# Fitting a nanobody to a DUF2325 protein

The surface this nanobody covers combines one face of a helix, the edge of a neighboring strand and nearby loops. It belongs to a DUF2325 domain-containing protein from Clostridia.

Target sequence: MSVVIIGGLDRMNSHYKNICKKHGCKSKVFTQPPANFQNQIGNPDLIVVFTKTVAHKMLDVATLKAQRTGTAIKYCHSSSSGALDEVLSEHLAC

Starting nanobody: EVQLQASGGGLVQAGGSLRLSCAASGRTPDFILMAWFRQAPGKEREFVTAILSNGSPISYTDSVKGRFTISRDNAKNTVYLEMNSLKPEDTAVYYCATISLGTTVRLDLAKDYAYWGQGTQVTVSS

This is the structural model for those sequences.
């Protein structure tokens, strides 16, 4: 399963990746908008957006991509390690 | 509790215009995204367009592209759908809807939206 994480705190980048790895997920983490962000998202199985700490451009691009490709998206209020862990546990337990 | 009130529908000749409004109320700010769906007689609800809380539209279904414009006024917690160059195939009940934070959604699937307005009828005569 592949997960794209969008937003959150720069210092948490490696923590988000480690949490995804703990759940057996491949991940890409974008805490800041890179060049060609639209293309770099790819076609993940899940997009997680941390709404409190996300740049407007990244929110827009991720949402548009999810709508156009039918990708599952989840908008999360908290960007903590615990919040991401819970999101992945809930999604994969299904 | 979240409540959505859609209004502004009516009967209009083909080529005419209407402006729909969706007023949102409630103490929970679950309005990261507001969407318009429509349901023509005998058909399932279909996604029309949506707008993010920052005022950015996310997409328009192909059949309305260039004719419909979504906007929002965050001070009034209201989303608008400007419908121009209306066609008889635009005849439907138009519903506004929003998602709940913390749920996984497919944005063009009506079943994934948590909160719905009662709808407003739009009828376009030829």
């Amino acid at each position: 399963m592949s997960v794209v994480i969008i937003g959150g705190l720069d210092r948490m980048n490696s923590h988000y990746k480690n949490i995804c790895k703990k759940h057996g997920c491949k991940s890409k983490v974008f805490t800041q908008p890179p060049a060609n962000f639209q293309n770099q998202i790819g076609n993940p199985d899940l997009i997680v957006v941390f709404t409190k700490t996300v740049a407007h451009k990244m929110l827009d691009v991720a949402t548009l991509k999810a709508q156009r490709t039918g990708t599952a998206i989840k908008y999360c209020h908290s960007s903590s390690s615990g919040a991401l862990d819970e999101v992945l546990s809930e999604h994969l337990a299904c | 509790e979240v409540q959505l009130q859609a209004s502004g529908g009516g009967l209009v000749q083909a080529g005419g215009s209407l402006r729909l409004s969706c007023a949102a109320s409630g103490r929970t700010p679950d309005f990261i995204l507001m969407a318009w769906f429509r349901q023509a007689p005998g058909k399932e609800r279909e996604f029309v367009t949506a707008i993010l809380s920052n005022g950015s539209p996310i997409s328009y279904t192909d059949s309305v592209k260039g004719r419909f414009t979504i906007s929002r006024d965050n001070a009034k917690n209201t989303v608008y759908l400007e419908m121009n160059s209306l066609k008889p195939e635009d005849t439907a009940v138009y519903y506004c809807a929003t998602i709940s934070l913390g749920t996984t959604v497919r944005l063009d699937l009506a079943k994934d939206y948590a909160y719905w307005g009662q709808g407003t009828q739009v009828t376009v005569s030829s």

All structures and binding outcomes here are computed, with no experiments behind them. Numbering is sequential along each chain, not an antibody scheme. Target residues are marked as such; all others are the nanobody's. Each round mutates the best design so far and is compared with it.

## Round 1: L33->Y

Is binding to the target diminished in the L33->Y variant?

Prediction: Yes, greatly. In CDR1, L33 only grazes target T63 and Y75. With tyrosine, the nanobody cannot be placed reliably, perhaps because the ring needs more room.

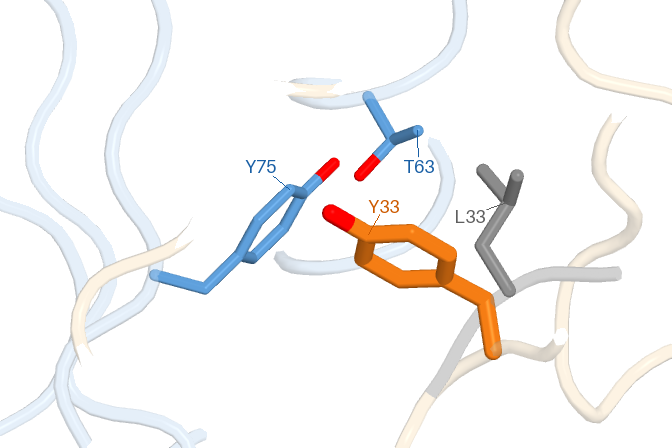
L33->Y beside target T63 and Y75, with the old side chain gray, the new one orange and target residues blue. Dashes in these pictures mark polar contacts in a single prediction; some don't hold up in repeat predictions, and the text doesn't count them.

## Round 2: S59->Y + T104->E

Does this pair strengthen or weaken the complex?

Prediction: It weakens it sharply. S59 in CDR2 hydrogen-bonds to target Q67, and T104 in CDR3 rests against target A72. The variant has no dependable pose; added bulk or charge could be responsible.

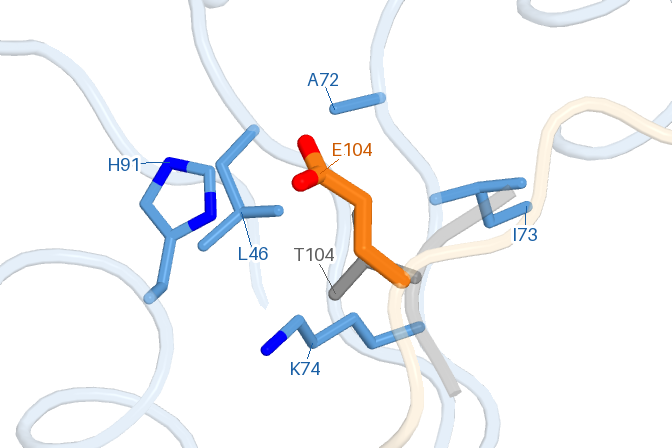
T104->E with target L46, A72, I73, K74 and H91.

## Round 3: R106->V

What is the call on R106->V: keep, cut or indifferent?

Prediction: Cut; binding worsens greatly. R106 in CDR3 lies against target G70 and A72 and hydrogen-bonds to that glycine's backbone. Valine may be too short to cover this loop, and no convincing complex emerges.

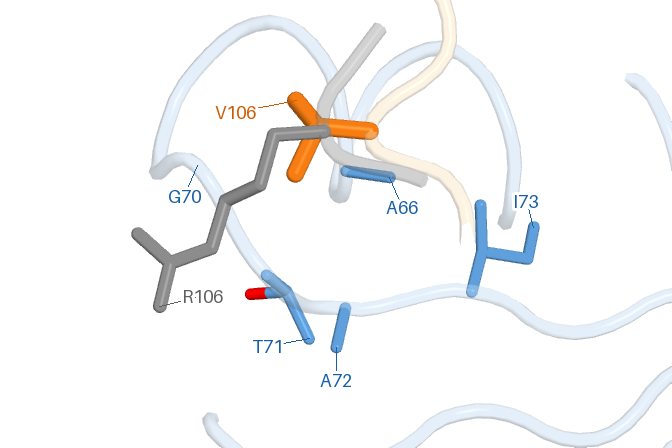
R106->V near target G70, T71 and A72.

## Round 4: N54->L + G102->L

How do these mutations change binding?

Prediction: They erode it. N54 in CDR2 hydrogen-bonds to target D60, while G102 in CDR3 bonds through its backbone to target K74 and Y75. Leucine cannot replace asparagine's side-chain bond, but the new pose is uncertain and either mutation could be at fault.

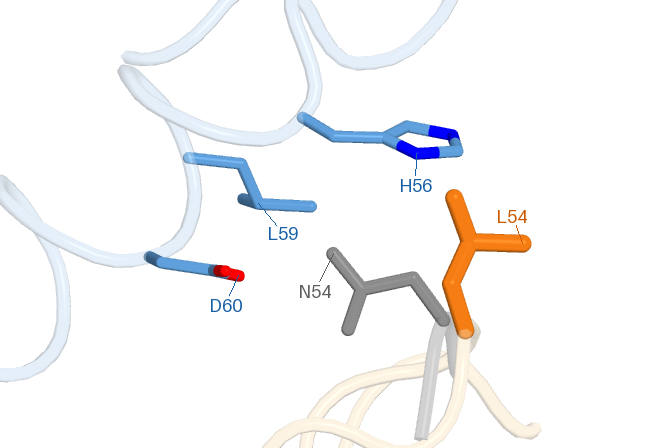
N54->L laid onto the earlier pose, with target H56, L59 and D60.

## Round 5: I99->G + L101->V

Is binding diminished in this variant?

Prediction: Yes, it is. Both original CDR3 side chains press against target Y75. Shortening them plausibly uncovers its ring, though there is no trustworthy pose to confirm this.

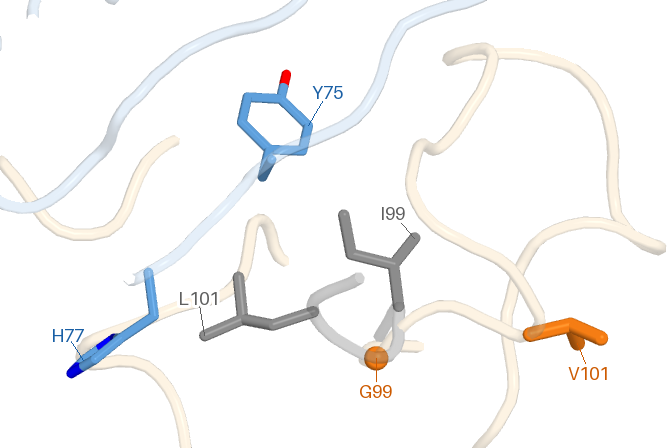
I99->G + L101->V laid onto the earlier pose, with target Y75 and H77.

## Round 6: G102->D

Does G102->D strengthen or weaken the complex?

Prediction: It strengthens it. Aspartate keeps glycine's backbone hydrogen bonds to target K74 and Y75 and adds a bond to the backbone of target H77. This probably secures CDR3 at the strand's end. D102 is carried forward.

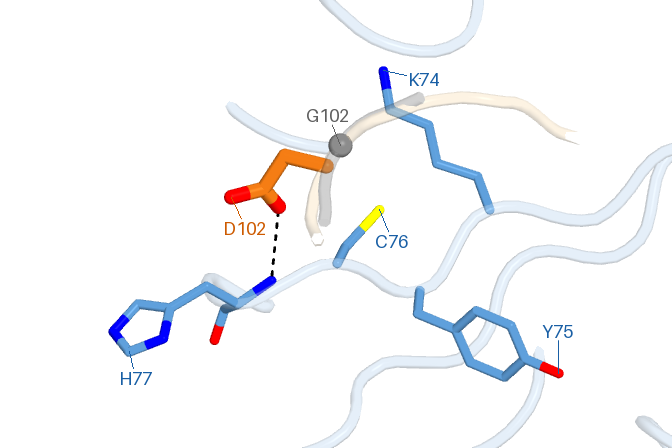
G102->D alongside target K74, Y75, C76 and H77.

## Round 7: L52->F + S56->D

Is this pair one to keep, cut or shrug at?

Prediction: Cut; binding is much worse. In CDR2, L52 sits against target D60 and T63, and S56 hydrogen-bonds to that same aspartate. The variant finds no clear placement. Phenylalanine may crowd the helix, and D56 may repel target D60.

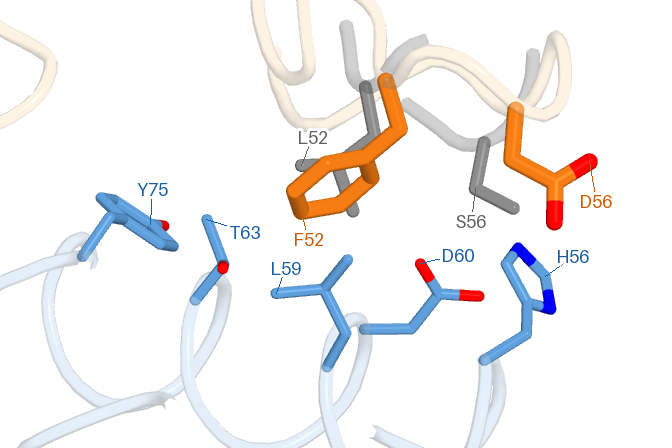
L52->F + S56->D facing target L59, D60 and T63.

## Round 8: L52->Y + I58->Y

What do these tyrosines do to binding?

Prediction: They erode it severely. L52 and I58 lay aliphatic side chains along the helix, together covering target D60, T63 and Q67. Rings may be too bulky here, although the unresolved pose leaves the cause open.

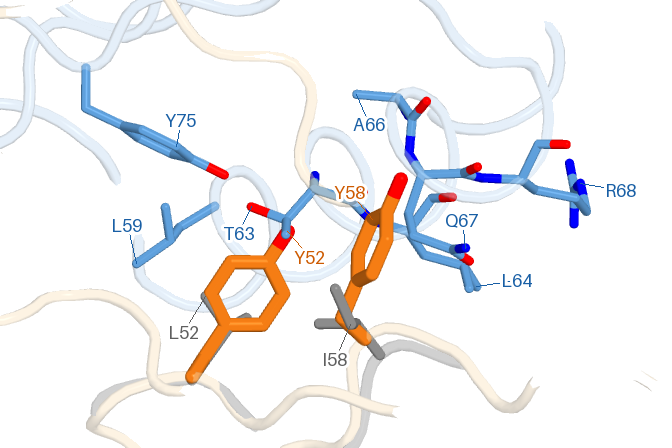
L52->Y + I58->Y laid onto the earlier pose, with target L59, T63 and Q67.

## Round 9: I58->L

Does I58->L diminish binding?

Prediction: No; it enhances it. Leucine touches target T63 and Q67 just as isoleucine does. N54 gains contact with target H56, and S59 trades its side-chain bond and packing with target Q67 for a backbone hydrogen bond. These shifts do not clearly explain the gain. L58 is carried forward.

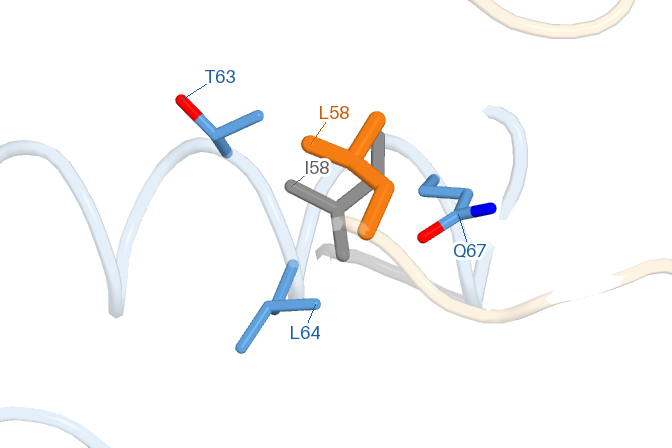
I58->L against target T63, L64 and Q67.

## Round 10: L52->F

Does L52->F alone strengthen or weaken the complex?

Prediction: It weakens it greatly. Leucine's fit against target D60 and T63 gives way to an uncertain pose. Phenylalanine is thus harmful without S56->D, suggesting too little space for a ring.

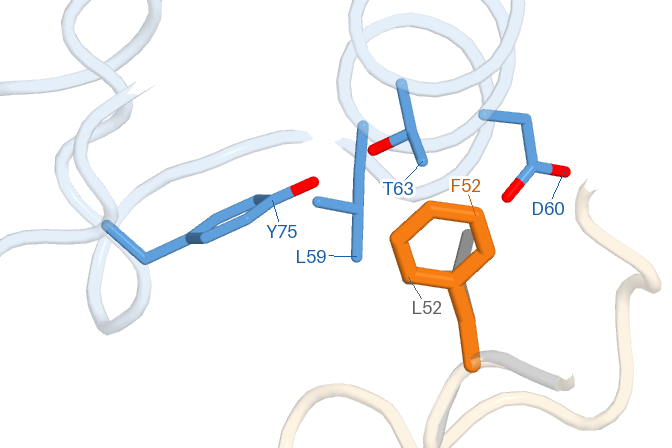
L52->F laid onto the earlier pose, with target L59, D60, T63 and Y75.

## Round 11: S53->R + N54->T

What is the call here: keep, cut or indifferent?

Prediction: Keep; binding improves. S53 has no consistent partner, whereas arginine reaches across target L59 and hydrogen-bonds to the backbone of target T51. T54 preserves the contact with target H56 and the bond to target D60, and now also nestles against that aspartate. L52 gains contact with target L59.

Arginine's long stem and polar tip seem suited to a hydrophobic patch beside exposed backbone, but neither mutation is tested alone. Both are carried forward.

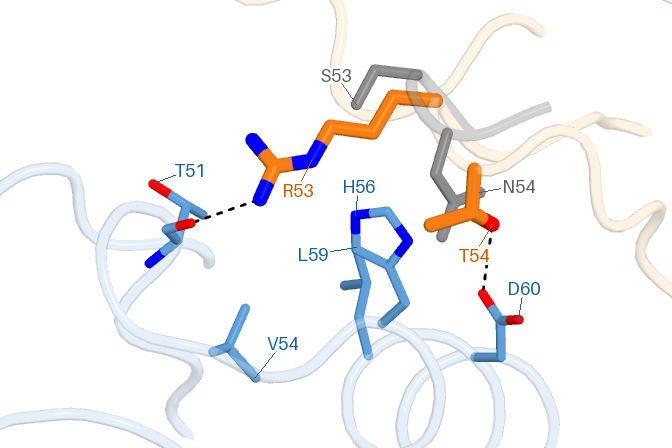
S53->R + N54->T with target T51, H56, L59 and D60.

## Round 12: R53->W + T54->N

How does this pair alter binding?

Prediction: It erodes it. Tryptophan still covers target L59 but loses the bond to target T51. Asparagine still bonds to target D60 but lacks threonine's packing. Framework F47 gains contact with target Q67, while I32 loses target L59. Residues that both pack and bond appear preferable at these positions.

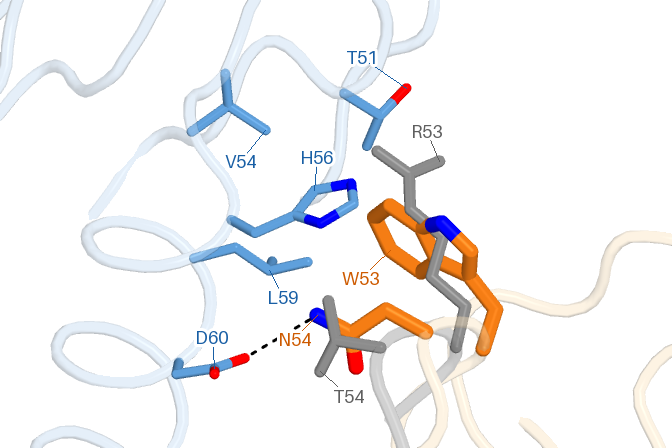
R53->W + T54->N with target T51, H56, L59 and D60.

## Round 13: L52->D + T104->P

Is binding diminished by these mutations?

Prediction: Yes, severely. L52 contacts target L59, D60 and T63, while T104 merely brushes the strand region. No reliable pose remains. Aspartate may be repelled by target D60, and proline may distort CDR3.

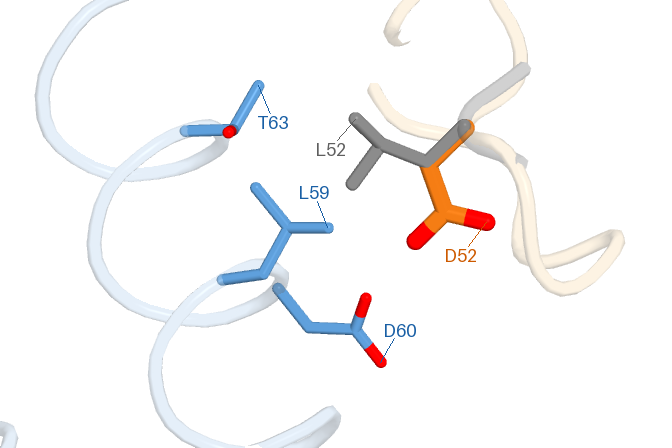
L52->D laid onto the earlier pose, with target L59, D60 and T63.

## Round 14: D102->T + D108->Y

Is the complex stronger or weaker with this pair?

Prediction: Much weaker. T102 retains the bond to target K74 but loses backbone pairing with target Y75 and the contacts with target H77. Y108 packs and bonds with target Q67, which D108 only skims, and other CDR3 residues gain contacts too. The losses at the strand's end probably outweigh these additions.

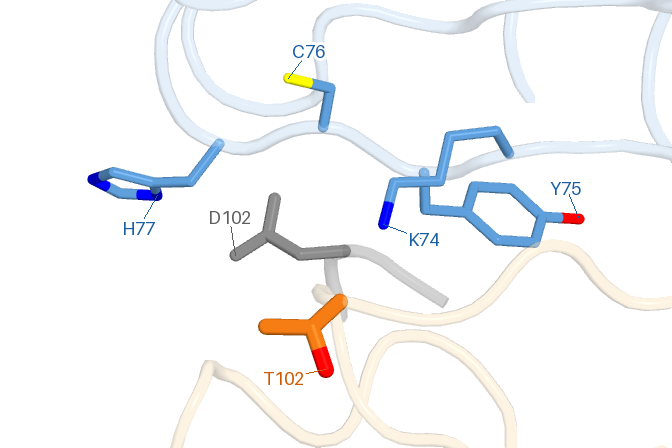
D102->T alongside target K74, Y75, C76 and H77.

## Round 15: R106->Y + D108->N

Keep, cut or indifferent for this pair?

Prediction: Keep; binding improves. Tyrosine gives up arginine's bond to target G70 but spreads across target G70, T71 and A72. N108 turns a glancing contact into hydrogen bonds with the backbone and side chain of target Q67, plausibly because an amide can donate where aspartate cannot. Either mutation may drive the gain, and both are carried forward.

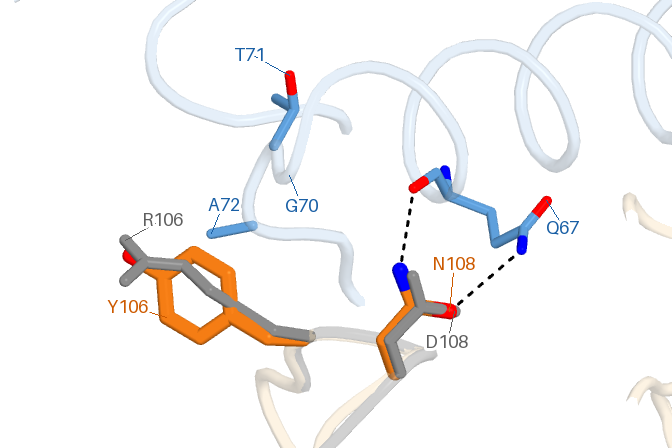
R106->Y + D108->N with target Q67, G70, T71 and A72.

## Round 16: S56->T + I99->V

What happens to binding with these mutations?

Prediction: It stays about as it is. T56 keeps serine's bond to target D60 and adds packing there, while the shorter V99 nearly loses touch with target Y75. S59 loses a bond to target R68. Gains and losses may cancel, and neither mutation is retained.

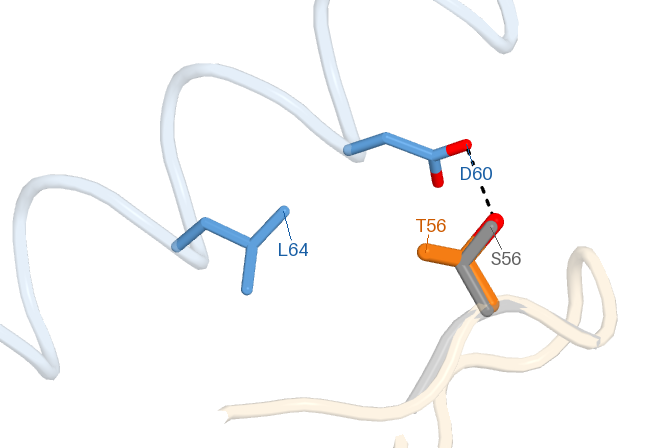
S56->T beside target D60 and L64.

## What this target wants from a binder

The best design overall comes from round 15 and carries S53->R + N54->T + I58->L + G102->D + R106->Y + D108->N. Its interface is confidently modelled, and its predicted binding is far better than the starting nanobody's.

Final sequence: EVQLQASGGGLVQAGGSLRLSCAASGRTPDFILMAWFRQAPGKEREFVTAILRTGSPLSYTDSVKGRFTISRDNAKNTVYLEMNSLKPEDTAVYYCATISLDTTVYLNLAKDYAYWGQGTQVTVSS

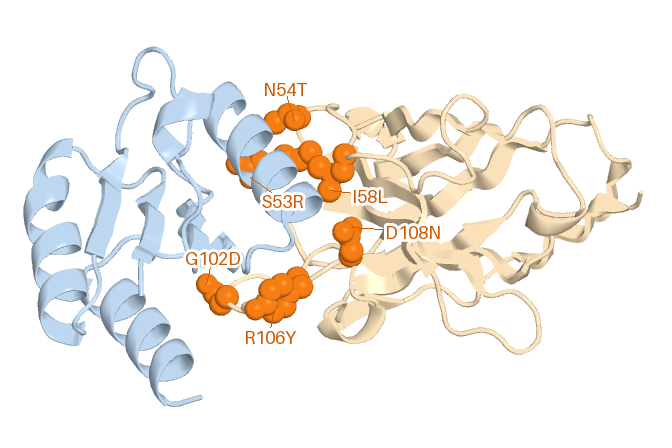
The final complex, with the target pale blue, the nanobody pale orange and side chains that differ from the start as orange spheres.

Along the helix, the predictions favor leucines at 52 and 58 against target T63, small neutral hydrogen-bonding residues at 54 and 56 for target D60, and arginine at 53 reaching target T51.

Along the strand, they favor backbone pairing of D102 and V105 with target Y75 and I73, with the aspartate also engaging target H77. Hydrophobic I32, I99 and L101 surround target Y75, and L107 bridges target Q67 and I73. A broad side chain at 106 over the loop works well together with an amide at 108 for target Q67.

The predictions disfavor tyrosine at 33, aromatic rings at 52 and valine at 106. Paired mutations also argue, less decisively, against acids facing target D60, trimming 99 and 101 together, and disturbing the backbone pairing at 102.